Antibody Fv mutants against a DUF1840 domain-containing protein

An N-terminal methionine, with its flexible, sulfur-containing side chain, is the most distinctive residue of the site on this target, a DUF1840 domain-containing protein from Betaproteobacteria.

Target sequence: MLYKFKSRAAADLIMLEPQGRQILQIIGKTPGANGIVTAAQIPGAIAALEAAVLASEAQPPVAEGQEDEDEQGGGVEAVRLRQRAAPFIEMLRKSAAEEADVVWGV

Starting Fv: VH: EVQLVQSGAEVKKPGASVKVSCKASGYTFTNYDMHWVRQAPGQGLEWIGYISPGDGVTTYRRKFQGRVTMTADTSTSTVYMELSSLRSEDTAVYYCARESYDSVALDYWGQGTLVTVSS VL: DVQVTQSPSSLSASVGDRVTITCRSSQSVLQGNGKYLLSWYLHKPGKAPQLLIYEASTRASGVPDRFSGSGSGTDFTLTISSLQPEDFATYYCQQVSIKTSTFGQGTKVEIK

Co-folded model of the target and the binder:
């Protein structure tokens, strides 16, 4: 159902489990009931997320046949990943500034 | 078309176990959590728990902890719920329901399975 | 444990009436995207429950626009702007927390 990410440097972040799995896979973590991104790992995690967002924005859209007046098809999927990742990247940036870890499942 | 098809009605004696199946089709089975919800006669909906079929992780409502077991078979896209040590108050219609990928809402439901526990 | 209380437990109404149902949760769960994790369902005897509203105010696909959801924090409302014959049913809200999901006790909407 949900992930709850915690850092002493940021407010708790609640994310849907499928979306949290996607984020954790992008940063090279095994999706699971608990884990950690150490302060030392944060710069690499941010870089991985930003690269994945850019890669997603470069891809053509999958046509769903919905309301498409302003079709930026690659933009639709890219915007969704960027929107999902942005709060987690913000948490990582705040945590890096204070040398704090990001944890879940605790 | 997303479909959840459950096994047929069961009649059980107190103290027995029941295992209800829920076969999923029309979507990527391992991407969506599956919930179980029941309704006893004259009662409201009661959440039992869920399973993540991708890794087999389960969470059960505390009331059912120790009596319920949920499993998933990815080769058949089927979830099972087993309830042991049955009592008359376990008489209910049992539903499987899929959790939406983009929300925690239960967007598709099985047809329900009546489990009757009688002496 | 999260407690979820609906009000009223039952009501009688006529076709065309405006109906409001409230849901209060002992705990609020807000996603990082600002959406509340509260849903509304319709349930008729002999049928599976049907999702009406998710994230407090978003109508599910195929749900008529006479159904609307509102609220924030721990207090939420389902409104049916003009009751139709097919709307006589029991309605449930559902609050999701990190480890559990809890349904309200239900609100039965009956023909007057």
């Amino acid at each position: 159902m949900l992930y709850k990410f915690k850092s002493r440097a940021a407010a708790d972040l609640i994310m849907l489990e499928p979306q949290g799995r996607q984020i954790l896979q992008i940063i090279g973590k095994t999706p699971g009931a608990n884990g950690i991104v150490t302060a030392a790992q944060i710069p690499g995690a941010i870089a991985a997320l930003e690269a994945a967002v850019l890669a997603s924005e470069a891809q053509p859209p999958v046509a769903e046949g919905q309301e498409d007046e302003d079709e930026q098809g690659g933009g639709v999927e890219a915007v969704r990943l960027r929107q999902r990742a942005a709060p987690f990247i913000e948490m990582l940036r705040k945590s890096a500034a204070e040398e704090a870890d990001v944890v879940w499942g605790v | 078309e997303v479909q959840l098809v459950q096994s047929g009605a069961e009649v059980k004696k107190p103290g027995a176990s029941v295992k209800v199946s829920c076969k999923a089709s029309g979507y990527t089975f391992t991407n969506y959590d599956m919930h179980w919800v029941r309704q006893a006669p004259g009662q409201g909906l009661e959440w039992i728990g869920y399973i993540s079929p991708g890794d087999g992780v389960t969470t059960y409502r505390r009331k059912f902890q120790g009596r319920v077991t949920m499993t998933a078979d990815t080769s058949t896209s089927t979830v099972y719920m087993e309830l042991s040590s049955l009592r008359s108050e376990d008489t209910a219609v049992y539903y499987c329901a899929r959790e939406s990928y983009d929300s925690v809402a239960l967007d598709y439901w099985g047809q329900g399975t009546l489990v009757t526990v009688s002496s | 444990d999260v407690q979820v209380t609906q009000s009223p437990s039952s009501l009688s109404a006529s076709v065309g009436d405006r109906v409001t149902i409230t849901c209060r949760s002992s705990q609020s769960v807000l996603q990082g995207n600002g959406k509340y994790l509260l849903s509304w369902y319709l349930h008729k005897p002999g049928k599976a429950p049907q999702l009406l509203i998710y994230e407090a105010s978003t109508r599910a696909s195929g749900v008529p626009d006479r159904f609307s959801g509102s609220g924030s924090g721990t207090d939420f409302t389902l409104t049916i702007s003009s009751l139709q014959p097919e709307d006589f049913a029991t309605y449930y809200c559902q609050q999701v927390s990190i480890k559990t999901s809890t349904f309200g006790q239900g609100t039965k909407v009956e023909i007057k």

Numbering is sequential along each chain, without an antibody numbering scheme. All structures and binding outcomes here are computed predictions, untested by experiment. The starting design has no reliably modelled position on the target.

Heavy S103G, in CDR-H3, comes out behind the start in the prediction. Glycine removes a hydroxyl and frees the backbone, but neither design docks reliably, so no contact explains the difference. Serine stays.

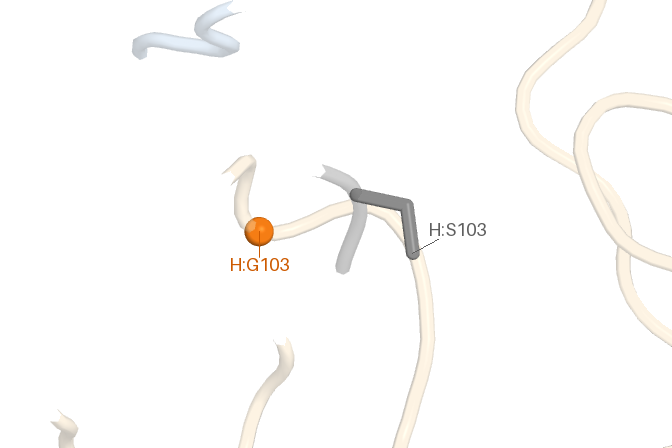
Heavy S103G is shown with the old binder laid onto the new pose, the old side chain gray and the new orange; target residues, blue in close-ups, are too distant to appear. Each close-up shows one of several predicted models, with close polar atoms joined by dashes; some don't hold up in repeat predictions, and the text doesn't count them.

With light V29L + V96A, predicted binding is reduced. The mutations lengthen a CDR-L1 side chain and shorten one in CDR-L3. Docking remains uncertain, leaving the cause open, and both valines are retained.

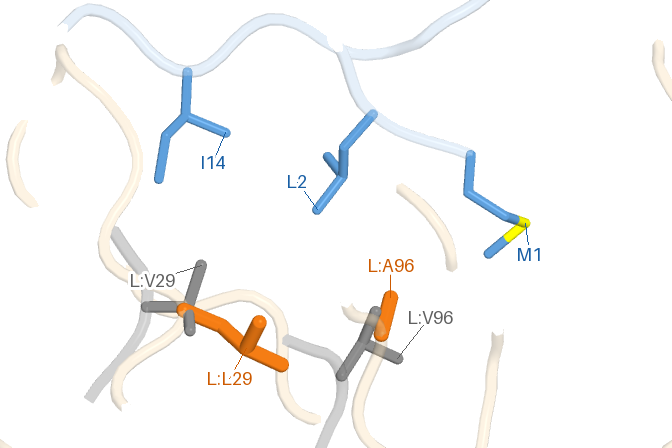
Light V29L + V96A is shown with target M1, L2 and I14.

Light I98Y + K99F is inferior to the start by the score. It puts adjacent aromatic rings into CDR-L3 and removes a positive charge, without producing a binding mode clear enough to interpret. The pair is dropped.

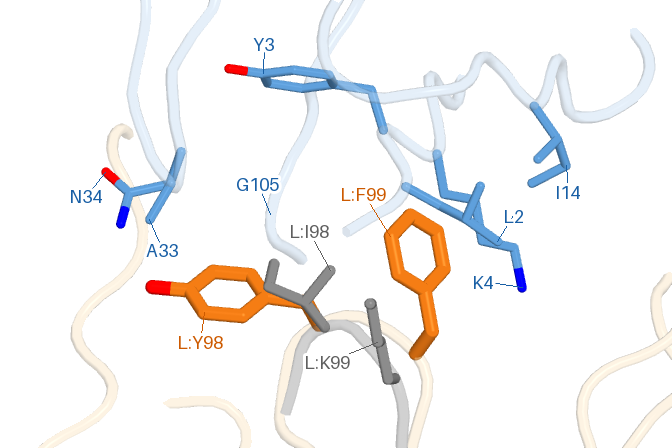
Light I98Y + K99F appears near target L2, Y3, K4 and I14, with the old binder laid onto the new pose.

With heavy D102N + light G32L, the modelled interface improves greatly. The Fv now takes a defined position. In CDR-H3, heavy N102 hydrogen-bonds to target D70 through both backbone and side chain, and also to the backbone of target G75. In CDR-L1, light L32 rests against the target's strand residues I14 and L16. The neutral amide plausibly avoids repulsion from target D70, while leucine supplies hydrophobic surface that glycine lacks. Their contributions cannot be separated, and both enter the best design so far.

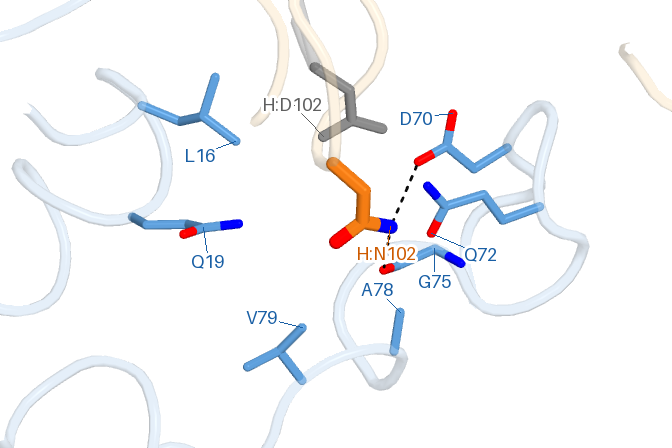
Heavy D102N is shown with target residues including L16, D70, Q72 and G75.

Heavy S100G + light T100S comes out behind this new design in the prediction. Heavy S100 in CDR-H3 hydrogen-bonds to target D70 and E71, whereas glycine only grazes target D70 and Q72. Light position 100, in CDR-L3, brushes target M1 either way. The lost hydrogen bonds seem the likelier cause, though neither mutation is tested alone. Neither is kept.

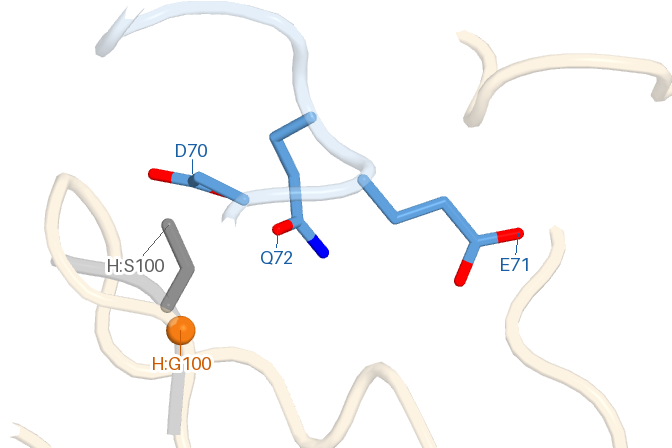
Heavy S100G is shown beside target D70, E71 and Q72.

Heavy Y32E leaves predicted binding essentially unchanged. The CDR-H1 tyrosine lies against target D68, while glutamate finds no stable partner. The Fv shifts, losing the hydrogen bond from heavy R98 to the target E69 backbone and the packing of heavy E99 and Y101 against target M1 and V76, respectively. These contacts appear dispensable, but the mutation is not adopted.

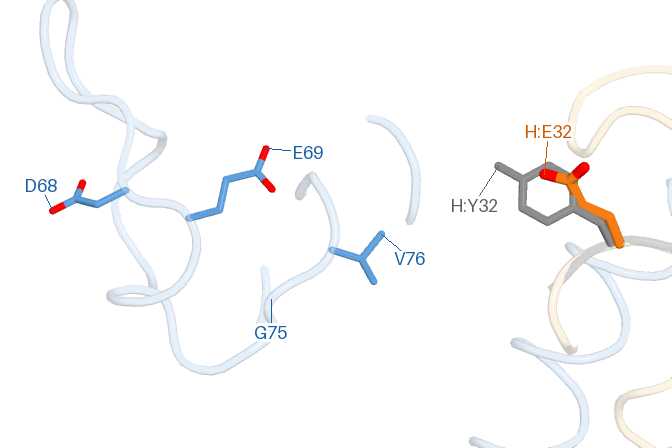
Heavy Y32E is shown with target D68, E69, G75 and V76.

With heavy Y50W + S52Q, the modelled interface deteriorates sharply. In CDR-H2, heavy Y50 packs against target M1 and E17 and hydrogen-bonds to the latter, while heavy S52 hydrogen-bonds to target E17 and R21. The mutant cannot be placed reliably. Both replacements are larger and lack a hydroxyl, so either could disrupt this polar network. Both are discarded.

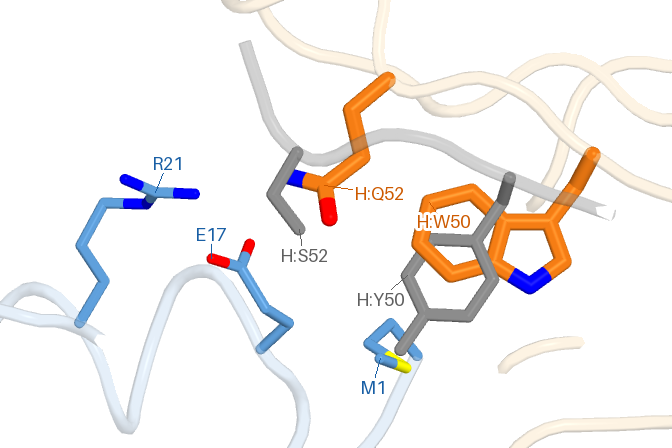
Heavy Y50W + S52Q is shown with target M1, E17 and R21.

Light I98L + S101P is far inferior by the score. In CDR-L3, light I98 forms a backbone-to-backbone hydrogen bond with target L2 and packs against target L2, K4 and I14; light S101 merely skims target M1. The mutant loses its defined docking and is set aside. Proline may distort the loop, or leucine's different branching may fit the strand poorly.

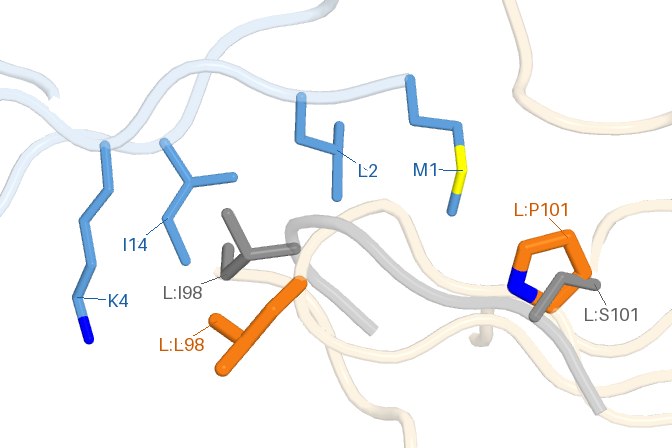
Light I98L + S101P, laid onto the earlier design's pose, is shown with target M1, L2, K4 and I14.

For heavy S100G + S103D, predicted binding is greatly reduced. Both CDR-H3 serines hydrogen-bond to target E71, and heavy S100 also to target D70. The mutant, which has no dependable placement, removes both hydroxyls and adds a carboxylate that this acidic stretch probably repels. The serines remain.

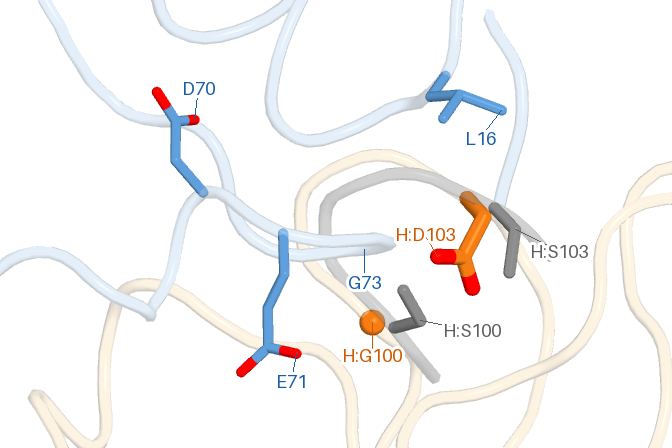
Heavy S100G + S103D is shown with target L16, D70, E71 and G73.

Heavy N31D comes out ahead in the prediction. This CDR-H1 asparagine makes glancing contact with target P18, R21 and V76, and aspartate with just the first two. Elsewhere, heavy R98 loses its hydrogen bond to the target E69 backbone, and heavy E99 its packing against target M1. The contacts do not explain the gain, although attraction to the positive target R21 is possible. The mutation joins the best design so far.

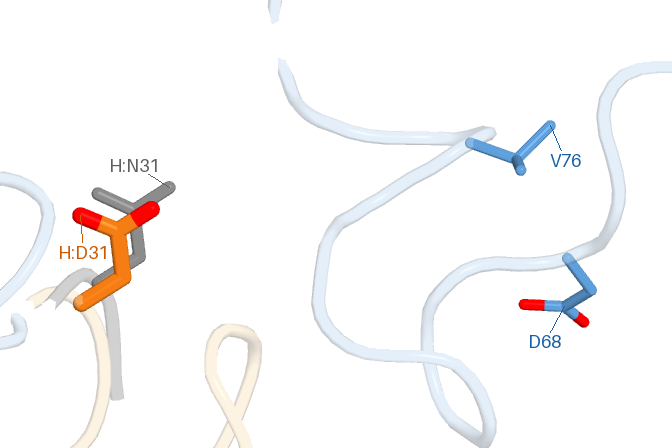
Heavy N31D is shown with target D68 and V76.

With light L37F, the modelled interface deteriorates severely. The CDR-L1 leucine sits against target L2, whereas phenylalanine only brushes target I14. The Fv moves, parting heavy V57 from target G32 and A33, and light L32 from target I14. The rigid ring is probably too bulky for this space, and leucine is retained.

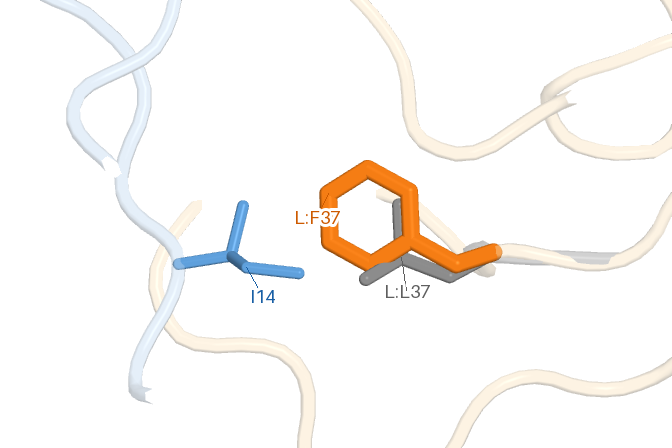
Light L37F is shown near target I14, with the old binder laid onto the new pose.

Light S101T is about level with the best design so far by the score. Both residues make only marginal contact with target M1, suggesting that this CDR-L3 position has room for an extra methyl group but gains nothing from it. Serine stays.

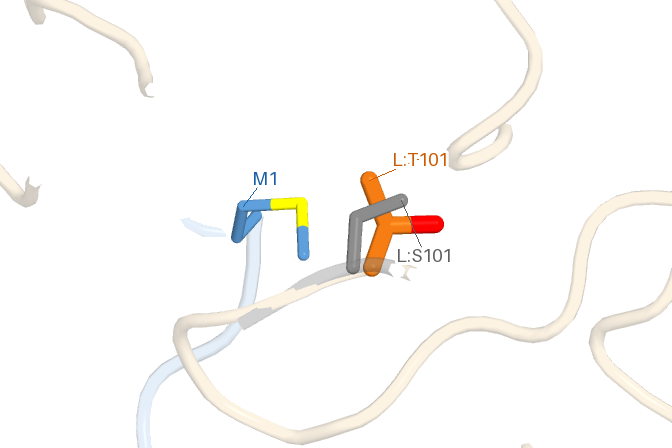
Light S101T is shown beside target M1.

After light S61P, predicted binding is roughly unchanged. The CDR-L2 serine has no persistent target contact, while proline rests against target Q72. Packing against this polar loop residue apparently adds little, and the mutation is not carried forward.

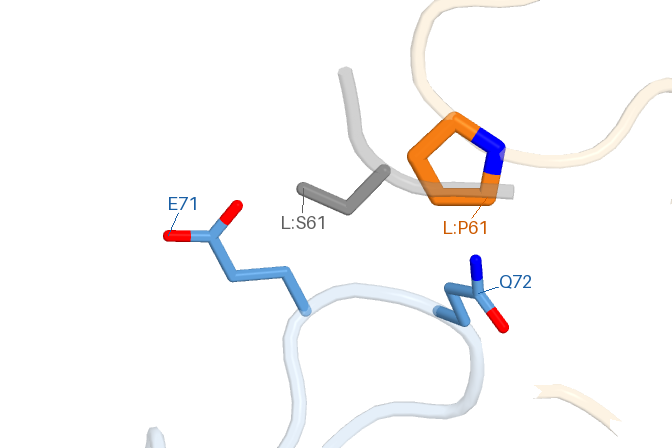
Light S61P is shown with target E71 and Q72.

Heavy Y108K + light L30V falls far behind in the prediction. Heavy Y108 in CDR-H3 grazes target Q72, and lysine makes no lasting contact. Light L30 in CDR-L1 skims target L2 and I14, and valine only the latter. Such small changes do not account for the loss; the original residues may instead support the antibody's loops. Both mutations are dropped.

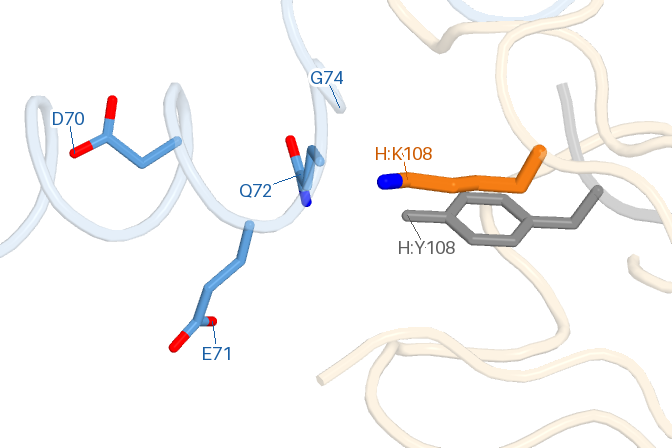
Heavy Y108K is shown with target D70, E71, Q72 and G74.

Heavy S103F greatly reduces predicted binding. In the best design so far, this CDR-H3 serine only brushes target L16, yet the mutant has no reliable docking. The ring may crowd the interface. Since glycine and aspartate also appear in lower-ranked mutants, a small, neutral hydroxyl side chain seems to suit the position, and serine is kept.

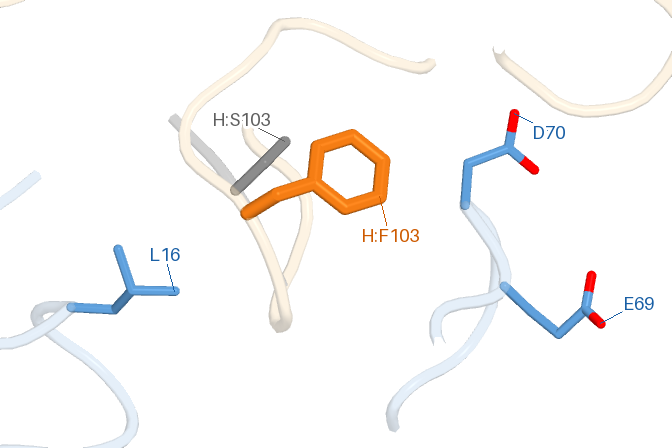
Heavy S103F is shown with target L16, E69 and D70.

The best design overall is heavy N31D + heavy D102N + light G32L. It is far superior to the start by the score, and its interface is predicted with moderate confidence.

Final Fv: VH: EVQLVQSGAEVKKPGASVKVSCKASGYTFTDYDMHWVRQAPGQGLEWIGYISPGDGVTTYRRKFQGRVTMTADTSTSTVYMELSSLRSEDTAVYYCARESYNSVALDYWGQGTLVTVSS VL: DVQVTQSPSSLSASVGDRVTITCRSSQSVLQLNGKYLLSWYLHKPGKAPQLLIYEASTRASGVPDRFSGSGSGTDFTLTISSLQPEDFATYYCQQVSIKTSTFGQGTKVEIK

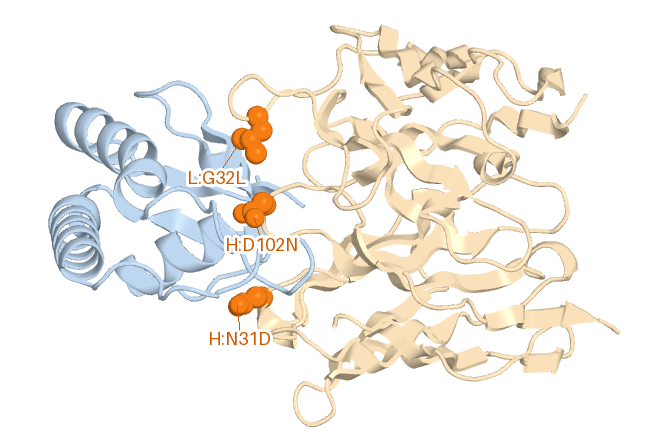
The final complex shows the target in pale blue and the binder in pale orange, with side chains that differ from the start as orange spheres.

The predictions favor a binder that surrounds the target's N-terminus. Heavy H35, Y50 and V104 and light V96 pack around target M1, while the acidic heavy D33 and E99 hydrogen-bond to its backbone. The target's strand residues L2, I14 and L16 are met by aliphatic side chains at light L32, L37 and I98, with light I98 also pairing backbones with target L2.

On the target helix, the predictions favor hydroxyls and complementary charges: heavy Y50 and light K99 engage target E17, while heavy S52 and D33 engage target R21, although heavy D33 also lies near the like-charged target E17. Heavy Y101 covers target P18, and heavy V57 the target's G32 and A33. Aspartate is preferred at heavy 31, whereas heavy 100, 102 and 103, near the target's acidic stretch, fare best as small, neutral, polar residues. The models argue against phenylalanine at light 37 or heavy 103. On the evidence of paired mutations only, they also argue against enlarging heavy 50 and 52, reshaping CDR-L3, or replacing heavy Y108 and light L30.